Side-chain changes in a minibinder for an aldehyde-activating protein

The target is an aldehyde-activating protein from Gammaproteobacteria. Its binding site combines one face of a helix with neighbouring strands and loops, and a 79-residue minibinder lays two helices across it. Every structure and outcome here is computed, and none rests on a binding measurement.

Target sequence: MKSYYGKCACGNAEYSITLPQDLSCYTPRACDCDFCTSRKVEYLSDSAGRIEIRSVLPLQRLKQGSNQATFLSCPTCATILGVAYITDKVSVGAVNATCLVDKAALQPAISASPKQLTAEEKVARWLMLWSSLKITEHE

Starting binder sequence: MEEIREYARFKRAKLIALAEYLKANGKSADEVRRIVMKRHRYARDIALREAKPEDLPEVKQIFQDMADELNALIDAPPN

Structure prediction before any mutation:
Amino acid sequence: MKSYYGKCACGNAEYSITLPQDLSCYTPRACDCDFCTSRKVEYLSDSAGRIEIRSVLPLQRLKQGSNQATFLSCPTCATILGVAYITDKVSVGAVNATCLVDKAALQPAISASPKQLTAEEKVARWLMLWSSLKITEHE
Amino acid sequence: MEEIREYARFKRAKLIALAEYLKANGKSADEVRRIVMKRHRYARDIALREAKPEDLPEVKQIFQDMADELNALIDAPPN
């Protein structure tokens, strides 16, 4: 497993993503919904991967679509660090690959249209594709 | 070895949630098993790759216990 790092524009928030393959093996998924397009979000995850997001100030949590997933935004610079699905029993997420320090190593992103899925189909997709997630915030 | 135990705990929780969601959405036990156990095998293979040789018996047992639990859940009647 190798760890890769990302950060927001201002330095308040950063993440690590630990992946079972080299970064060059991954193709980010660009959601075509209005929110993701306007914010230029490209998702990266591996079902066997692990994500840690650390932020000095509490992250802003933004809801979209079926309101079951949460976008994690830096409160200072508005950079989207990633997306999460968190319940009392499971925590999974994907990072915004545009924040990766080594993002040039990635394959070009491909378009994805999950907005046509039902709420239940979206949750199943997230549980299949997303990495384990831990968030650490001060305050 | 504690890192592998933590990894397995997170993976177990995720695979249980996935199995429960697929069953709730009307997937057959065969389809649920195919989807869930493919991901179990993927996680197991990574854990075995990362483990020291002396830890292999424990890692194998952890993932075998997880597989048994997942199969029992998959075969249980829907709630």
């Amino acid at each position: 497993m190798k760890s890769y790092y990302g950060k927001c524009a201002c330095g308040n928030a950063e993440y690590s993503i630990t992946l079972p393959q080299d970064l060059s093996c991954y193709t980010p998924r660009a959601c075509d919904c209005d929110f993701c397009t306007s914010r230029k979000v490209e998702y990266l995850s591996d079902s066997a991967g692990r994500i840690e997001i650390r932020s000095v100030l509490p992250l802003q949590r933004l809801k979209q679509g079926s309101n079951q997933a949460t976008f994690l935004s830096c409160p200072t610079c508005a950079t989207i660090l990633g997306v999460a699905y968190i319940t009392d029993k499971v925590s999974v997420g994907a990072v915004n690959a545009t924040c990766l320090v080594d993002k040039a190593a990635l394959q070009p992103a491909i378009s994805a249209s999950p907005k046509q899925l039902t709420a239940e189909e979206k949750v199943a997709r997230w549980l299949m594709l997303w990495s384990s997630l831990k968030i650490t915030e001060h305050e | 070895m504690e890192e592998i135990r933590e990894y397995a705990r997170f993976k177990r929780a995720k695979l249980i949630a996935l199995a429960e969601y697929l069953k709730a959405n009307g997937k057959s036990a065969d389809e649920v098993r195919r989807i869930v156990m493919k991901r179990h095998r993927y996680a197991r293979d990574i854990a075995l790759r990362e483990a020291k040789p002396e830890d292999l018996p424990e890692v194998k047992q952890i993932f075998q216990d997880m597989a048994d639990e997942l199969n029992a859940l998959i075969d249980a009647p829907p709630n």

Each round makes a change to the working design, the highest-ranked binder so far, and is judged against it.

What happens when E50K reverses a charge on the binder's second helix?

Prediction: The variant is expected to be a weaker binder and is set aside. Binder E50 lies against target M1 and hydrogen-bonds to its backbone. Lysine cannot accept a hydrogen bond as glutamate does, which may explain the loss, but the variant's placement is too uncertain to show new contacts.

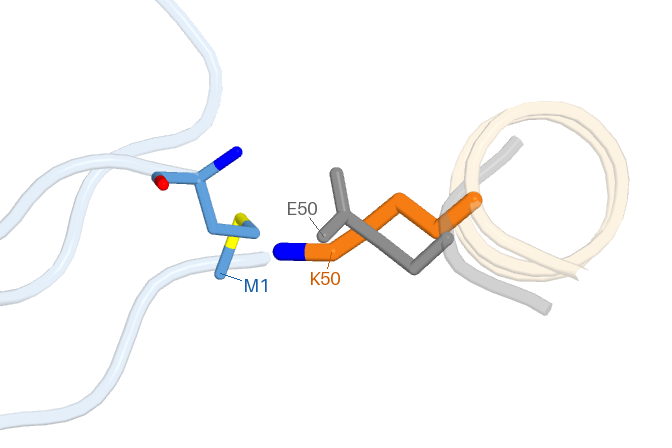
E50K beside target M1, with the old side chain in gray, the new one in orange and target residues in blue. Each close-up shows one of several predicted models, with close polar atoms joined by dashes; the discussion ignores those that don't recur across predictions.

Can lysine stand in for arginine next door, in R49K?

Prediction: The ranking is about the same, and R49 stays. The arginine donates a hydrogen bond to the backbone of target P20, whereas lysine finds no lasting partner. Elsewhere, binder Y7 gains a bond to the backbone of target A48 and meets target R50, possibly offsetting the loss.

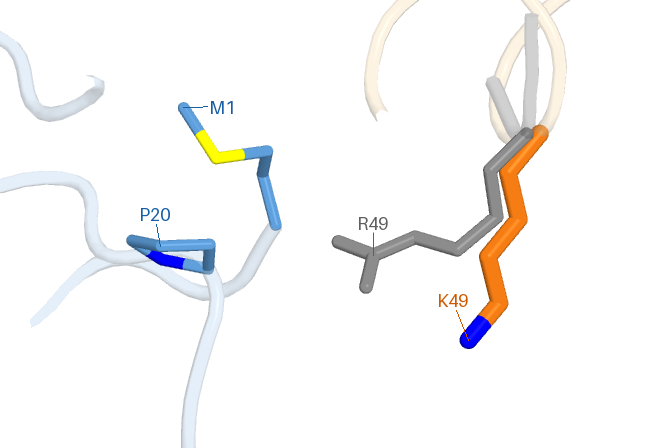
R49K with target M1 and P20.

How does a larger aromatic ring fare on the second helix, in Y42W?

Prediction: This variant ranks far lower, so the tyrosine remains. Binder Y42 hydrogen-bonds to target D46 and rests against both D46 and A48 in that loop. With tryptophan, the binder cannot be placed reliably. The new ring is bulkier and lacks the hydroxyl, and either difference could be responsible.

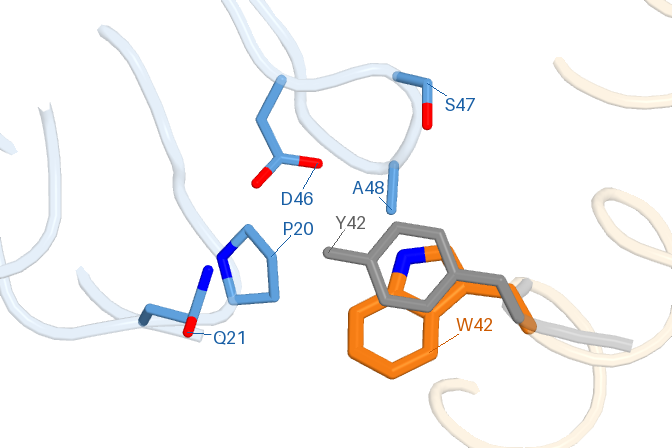
Y42W among target P20, Q21, D46, S47 and A48.

What if I46N makes a hydrophobic position on the same helix polar?

Prediction: Modelled affinity holds roughly level, and the change is not kept. Binder I46 contacts target M1 and P20, while asparagine reaches only M1. Binder R49 also loses its bond to the target backbone at P20 as binder Y7 gains one at A48, so the effects may cancel.

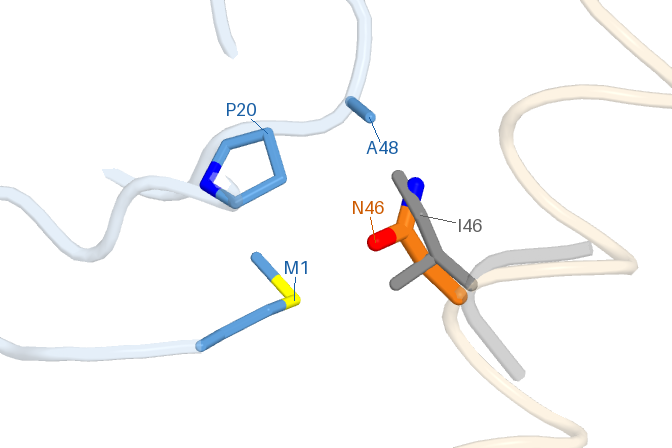
I46N near target M1, P20 and A48.

What does A13P do within the binder's first helix?

Prediction: By the model, the variant is about as likely to bind as the working design, which keeps A13. Either residue only grazes target K89 and V90, and binder Y7 again gains its bond to the backbone of target A48. Proline usually strains a helix, and the contacts do not explain why it is tolerated here.

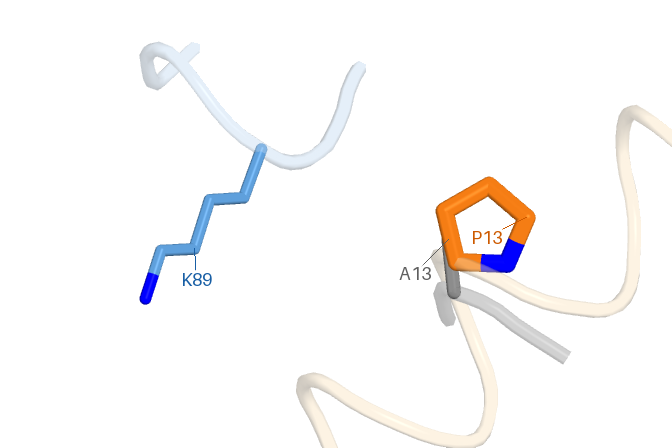
A13P beside target K89.

Does it matter which positive side chain the first helix offers, as in K11R?

Prediction: The modelled interaction is essentially unchanged, and K11 is retained. Both residues hydrogen-bond to the backbone of target S47, and arginine also leans on target A48. Either donor seems to serve this loop, with no evident benefit from the added contact.

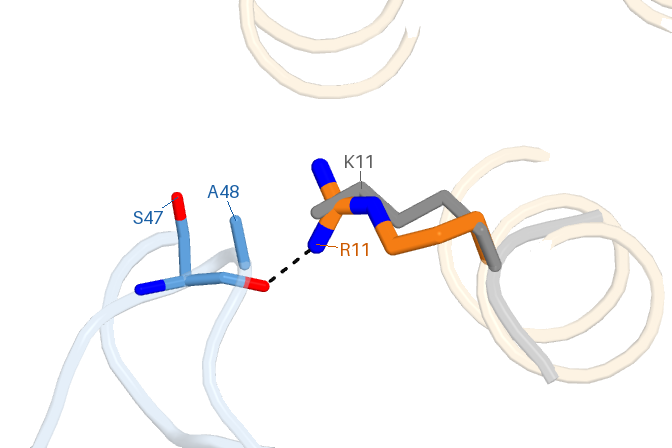
K11R with target S47 and A48.

What comes of adding a hydroxyl to the neighbouring ring, with F10Y?

Prediction: This round ends about even, leaving F10 in place. Both rings lie against target S132. Binder Y7 picks up contacts with target A48 and R50, while binder N25 loses touch with target E120. The new hydroxyl finds no hydrogen-bond partner on the target, which may be why it adds little.

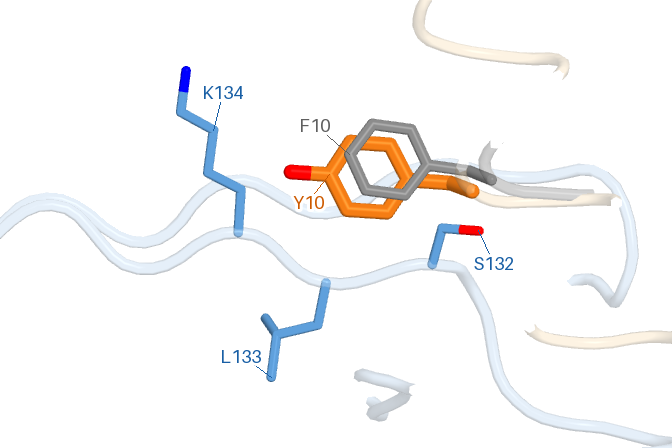
F10Y alongside target S132, L133 and K134.

How does the target's helix receive a positive charge from the binder, in Y21K?

Prediction: Computed affinity falls sharply, and the change is dropped. Binder Y21, on the first helix, covers target E120, V123 and L127. No dependable arrangement of the complex emerges with lysine. Although target E120 offers an opposite charge, the hydrophobic V123 and L127 are probably poor neighbours for a charged group.

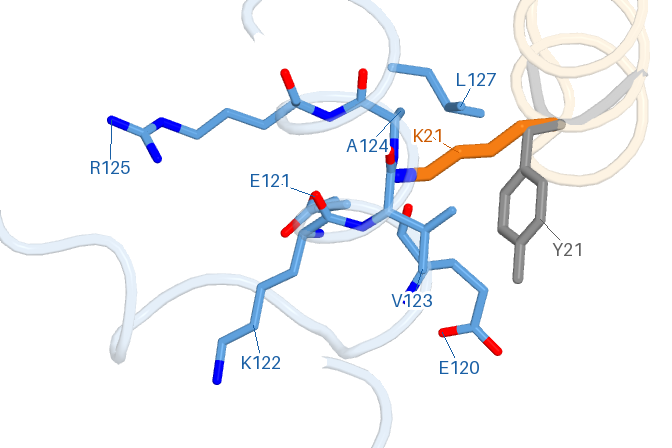
Y21K, laid onto the earlier design's pose, with target residues including E120, V123, A124 and L127.

What follows when Y42F keeps the ring but removes its hydroxyl?

Prediction: The binder is far less likely to bind, by the model, and Y42 stays. The variant has no trustworthy placement, but phenylalanine cannot make tyrosine's hydrogen bond to target D46. Since tryptophan also fares badly, the missing hydroxyl is a likelier shared cause than ring size.

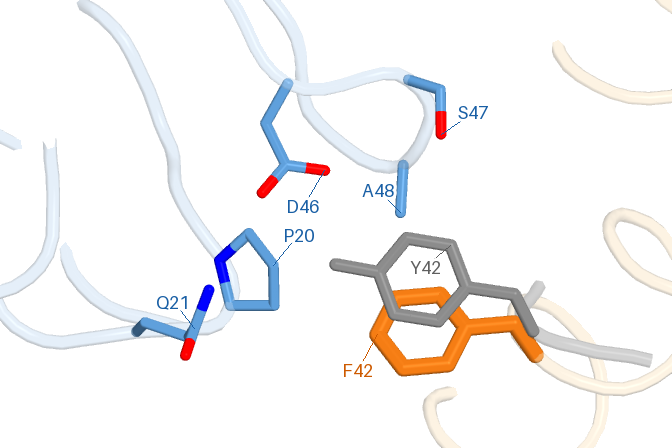
Y42F among target P20, Q21, D46, S47 and A48.

Is there room for an aromatic ring early in the second helix, with I35Y?

Prediction: The variant ranks about level, and I35 is kept. Isoleucine and tyrosine both sit against target M128, while binder F10 loses contact with target S132 in the variant. Methionine is flexible and may adapt to either shape without favouring the larger one.

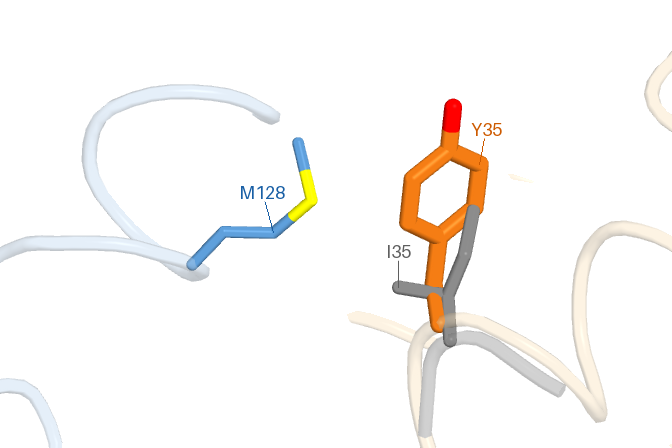
I35Y beside target M128.

What about a small, branched side chain facing the target's helix, in Y21V?

Prediction: The modelled interaction gets much stronger, and Y21V enters the working design. Valine keeps tyrosine's contacts with target V123 and L127, gives up E120 and adds A124. Binder N25 now hydrogen-bonds to the backbone of target E120, and binder Y7 to that of target A48. A compact hydrophobic group plausibly lets the helices settle together better than either a bulky tyrosine or a long, charged lysine does.

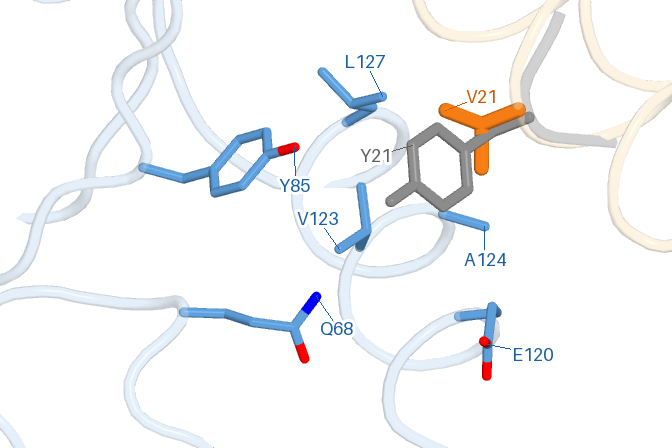
Y21V with target residues including E120, V123, A124 and L127.

What happens when F10E trades an aromatic ring for an acid?

Prediction: The variant is expected to be a stronger binder, so F10E is carried forward with Y21V. Before the change, binder F10 only brushes target S132. Glutamate rests against that serine and forms a salt bridge with target R50. Binder K11 also gains contact with target A48 and hydrogen bonds to target S132 and the G49 backbone. Charge pairing seems to suit these polar strand residues better than the neutral ring of phenylalanine or tyrosine.

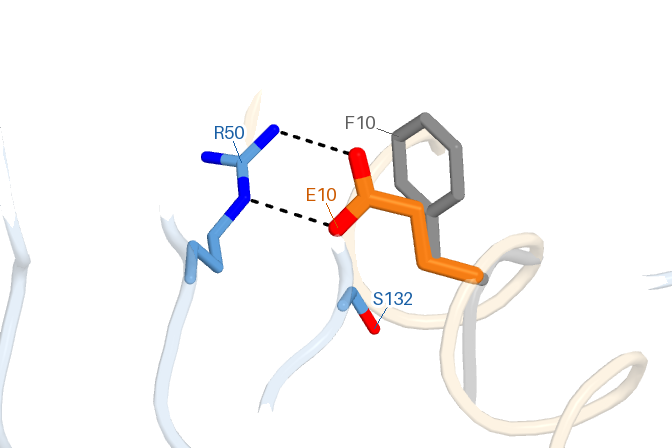
F10E with target R50 and S132.

Does an amide on the second helix, from A43N, make a difference?

Prediction: Expected affinity hardly moves, and A43 remains. The alanine has no consistent contact with the target, and asparagine only skims target S47 and A48. Binder Y7 meanwhile loses contact with target R50. The amide forms no hydrogen bond to the loop, so its nearness probably counts for little.

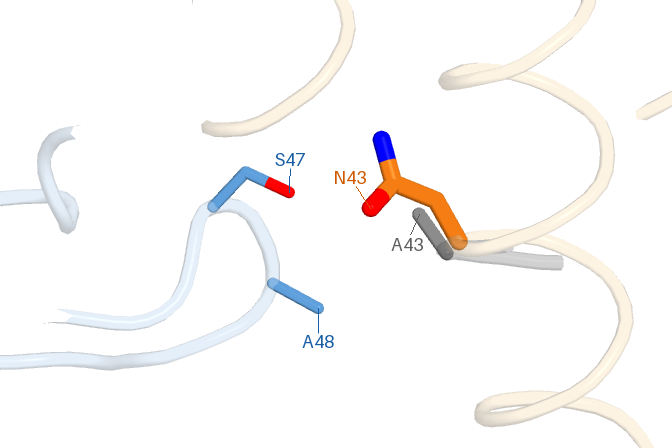
A43N near target S47 and A48.

How does R39I fare, putting a hydrophobic side chain in place of a charged one?

Prediction: It ranks about the same and is not adopted. Binder R39, on the second helix, lies along target M128 and hydrogen-bonds to its backbone. Isoleucine preserves the nonpolar contact without the bond, suggesting that the bond adds little or that hydrophobic contact makes up for it.

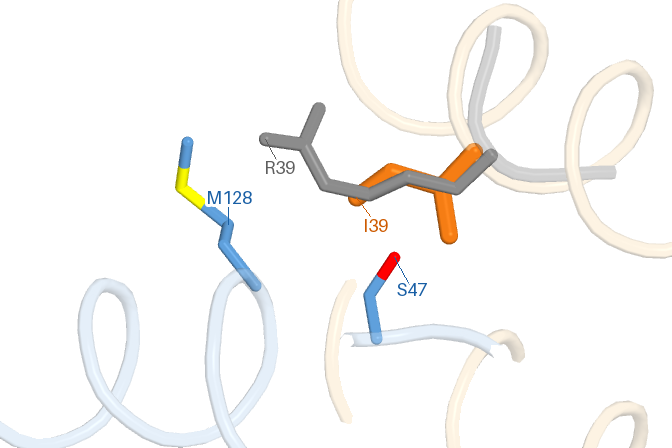
R39I with target S47 and M128.

What does R49K do now that the binder carries V21 and E10?

Prediction: Once again the modelled interaction is about as strong as before, and R49 stays. Lysine gives up the hydrogen bond to the backbone of target P20 and makes no persistent contact of its own. Nothing is gained elsewhere in this round, which suggests that the bond contributes little.

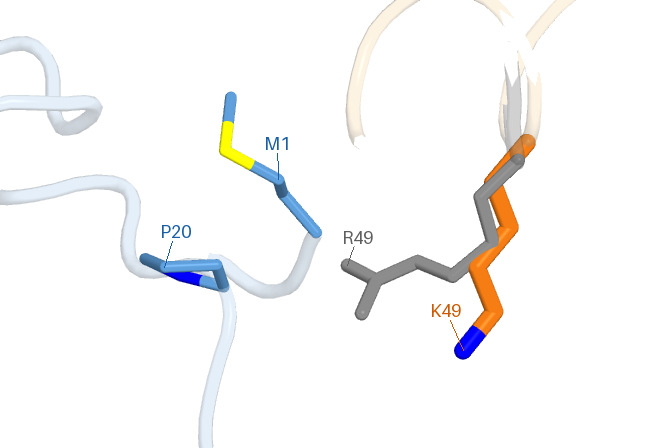
R49K near target M1 and P20.

What if K14I removes a charge from the middle of the first helix?

Prediction: Computed affinity rises, and K14I joins Y21V and F10E in the working design. Binder K14 hydrogen-bonds to the target backbone at S47 and W130 and touches target V90, V92 and L127. Isoleucine loses those bonds and sits against target V92 and S132. Binder E10 takes over from binder K11 in hydrogen-bonding to target S132, and binder Y7 settles against target A48. Burying lysine's charge among hydrophobic residues may cost more than its hydrogen bonds repay.

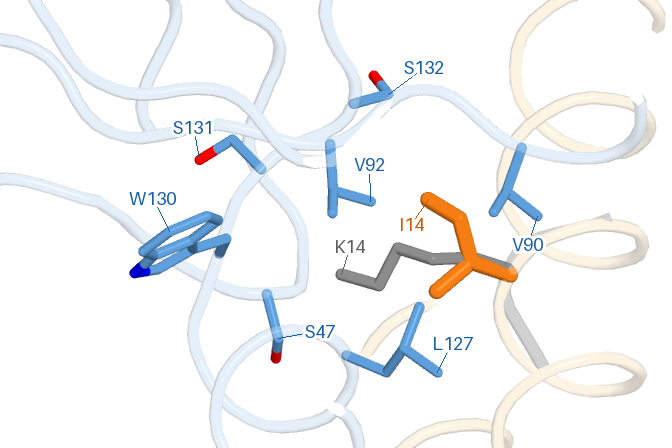
K14I with target residues including S47, V90, V92, L127, W130 and S132.

How does Y42F turn out with I14 also in place?

Prediction: The variant ranks lower, and Y42 is retained. Phenylalanine still meets target A48 but loses both the hydrogen bond and the contact with target D46. Binder L18, R49 and E50 also lose contacts with target A124, P20 and M1, respectively. The penalty is smaller than in the starting design, perhaps because the rest of the interface now holds the binder in position.

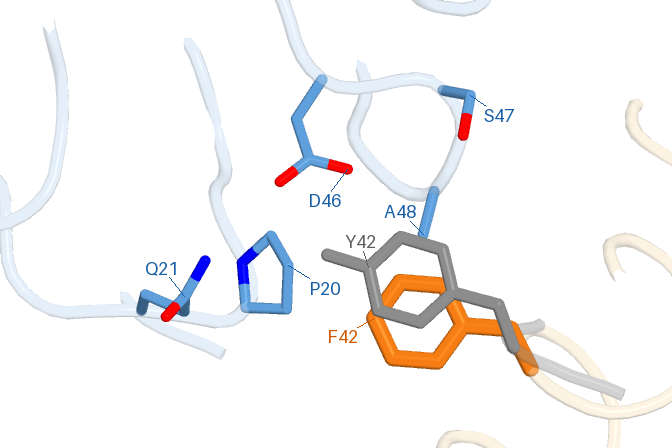
Y42F beside target D46 and A48, with P20, Q21 and S47 also drawn.

What does a long, positive side chain do late in the first helix, in A24R?

Prediction: Binding is about equally likely, by the model, and A24 stays. The alanine has no regular partner on the target, whereas arginine forms a salt bridge with target E120. Binder E3 also pairs with target R50. Such pairs at the edge of an interface compete with water, which may explain why they bring no clear gain.

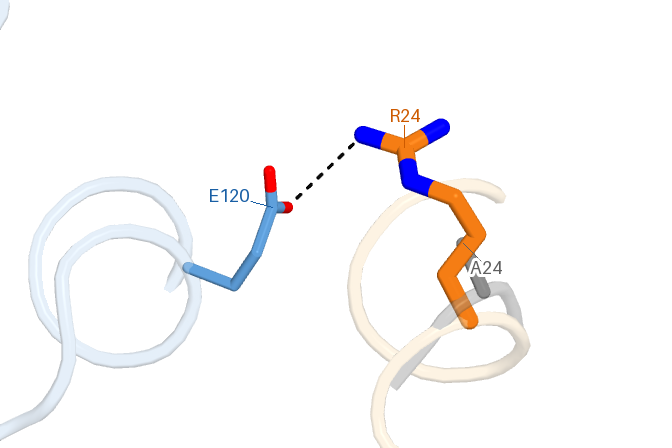
A24R beside target E120.

The best design overall carries F10E, K14I and Y21V. It ranks far higher than the start, and its interface is predicted with confidence.

Final binder sequence: MEEIREYAREKRAILIALAEVLKANGKSADEVRRIVMKRHRYARDIALREAKPEDLPEVKQIFQDMADELNALIDAPPN

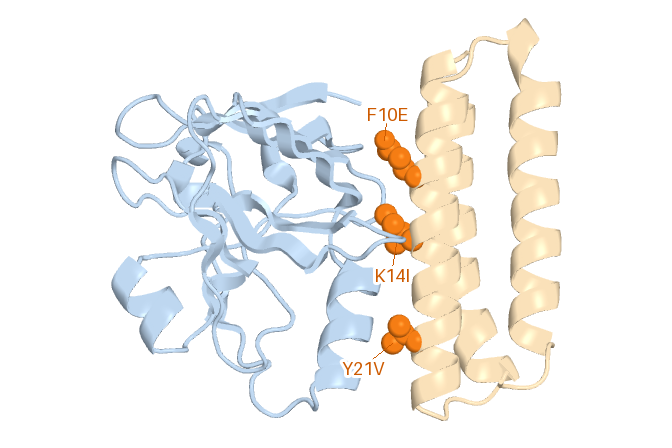
The whole final complex, with the target in pale blue, the binder in pale orange and the side chains that differ from the start as orange spheres.

What does this target want from a binder?

Along the binder's first helix, the predictions favor a compact hydrophobic residue at position 21, against target V123, A124 and L127, and a hydrophobic one at 14, against target V92. Binder A17 and L18 fill the surface between them, though neither is varied here. At position 10 they favor an acid that pairs with target R50. Binder Y7 and K11 hydrogen-bond to the backbone of the target's S47 to G49 loop, with arginine serving about as well at 11 in the starting design.

On the second helix, the predictions favor tyrosine at 42, with its hydroxyl bonded to target D46, and glutamate over lysine at 50, beside target M1. Binder positions 35, 39, 46 and 49 touch the target but tolerate the replacements tried. The changes to avoid, by the model, are lysine at 21 or 50, a return to tyrosine at 21 or lysine at 14, and a ring without the hydroxyl at 42.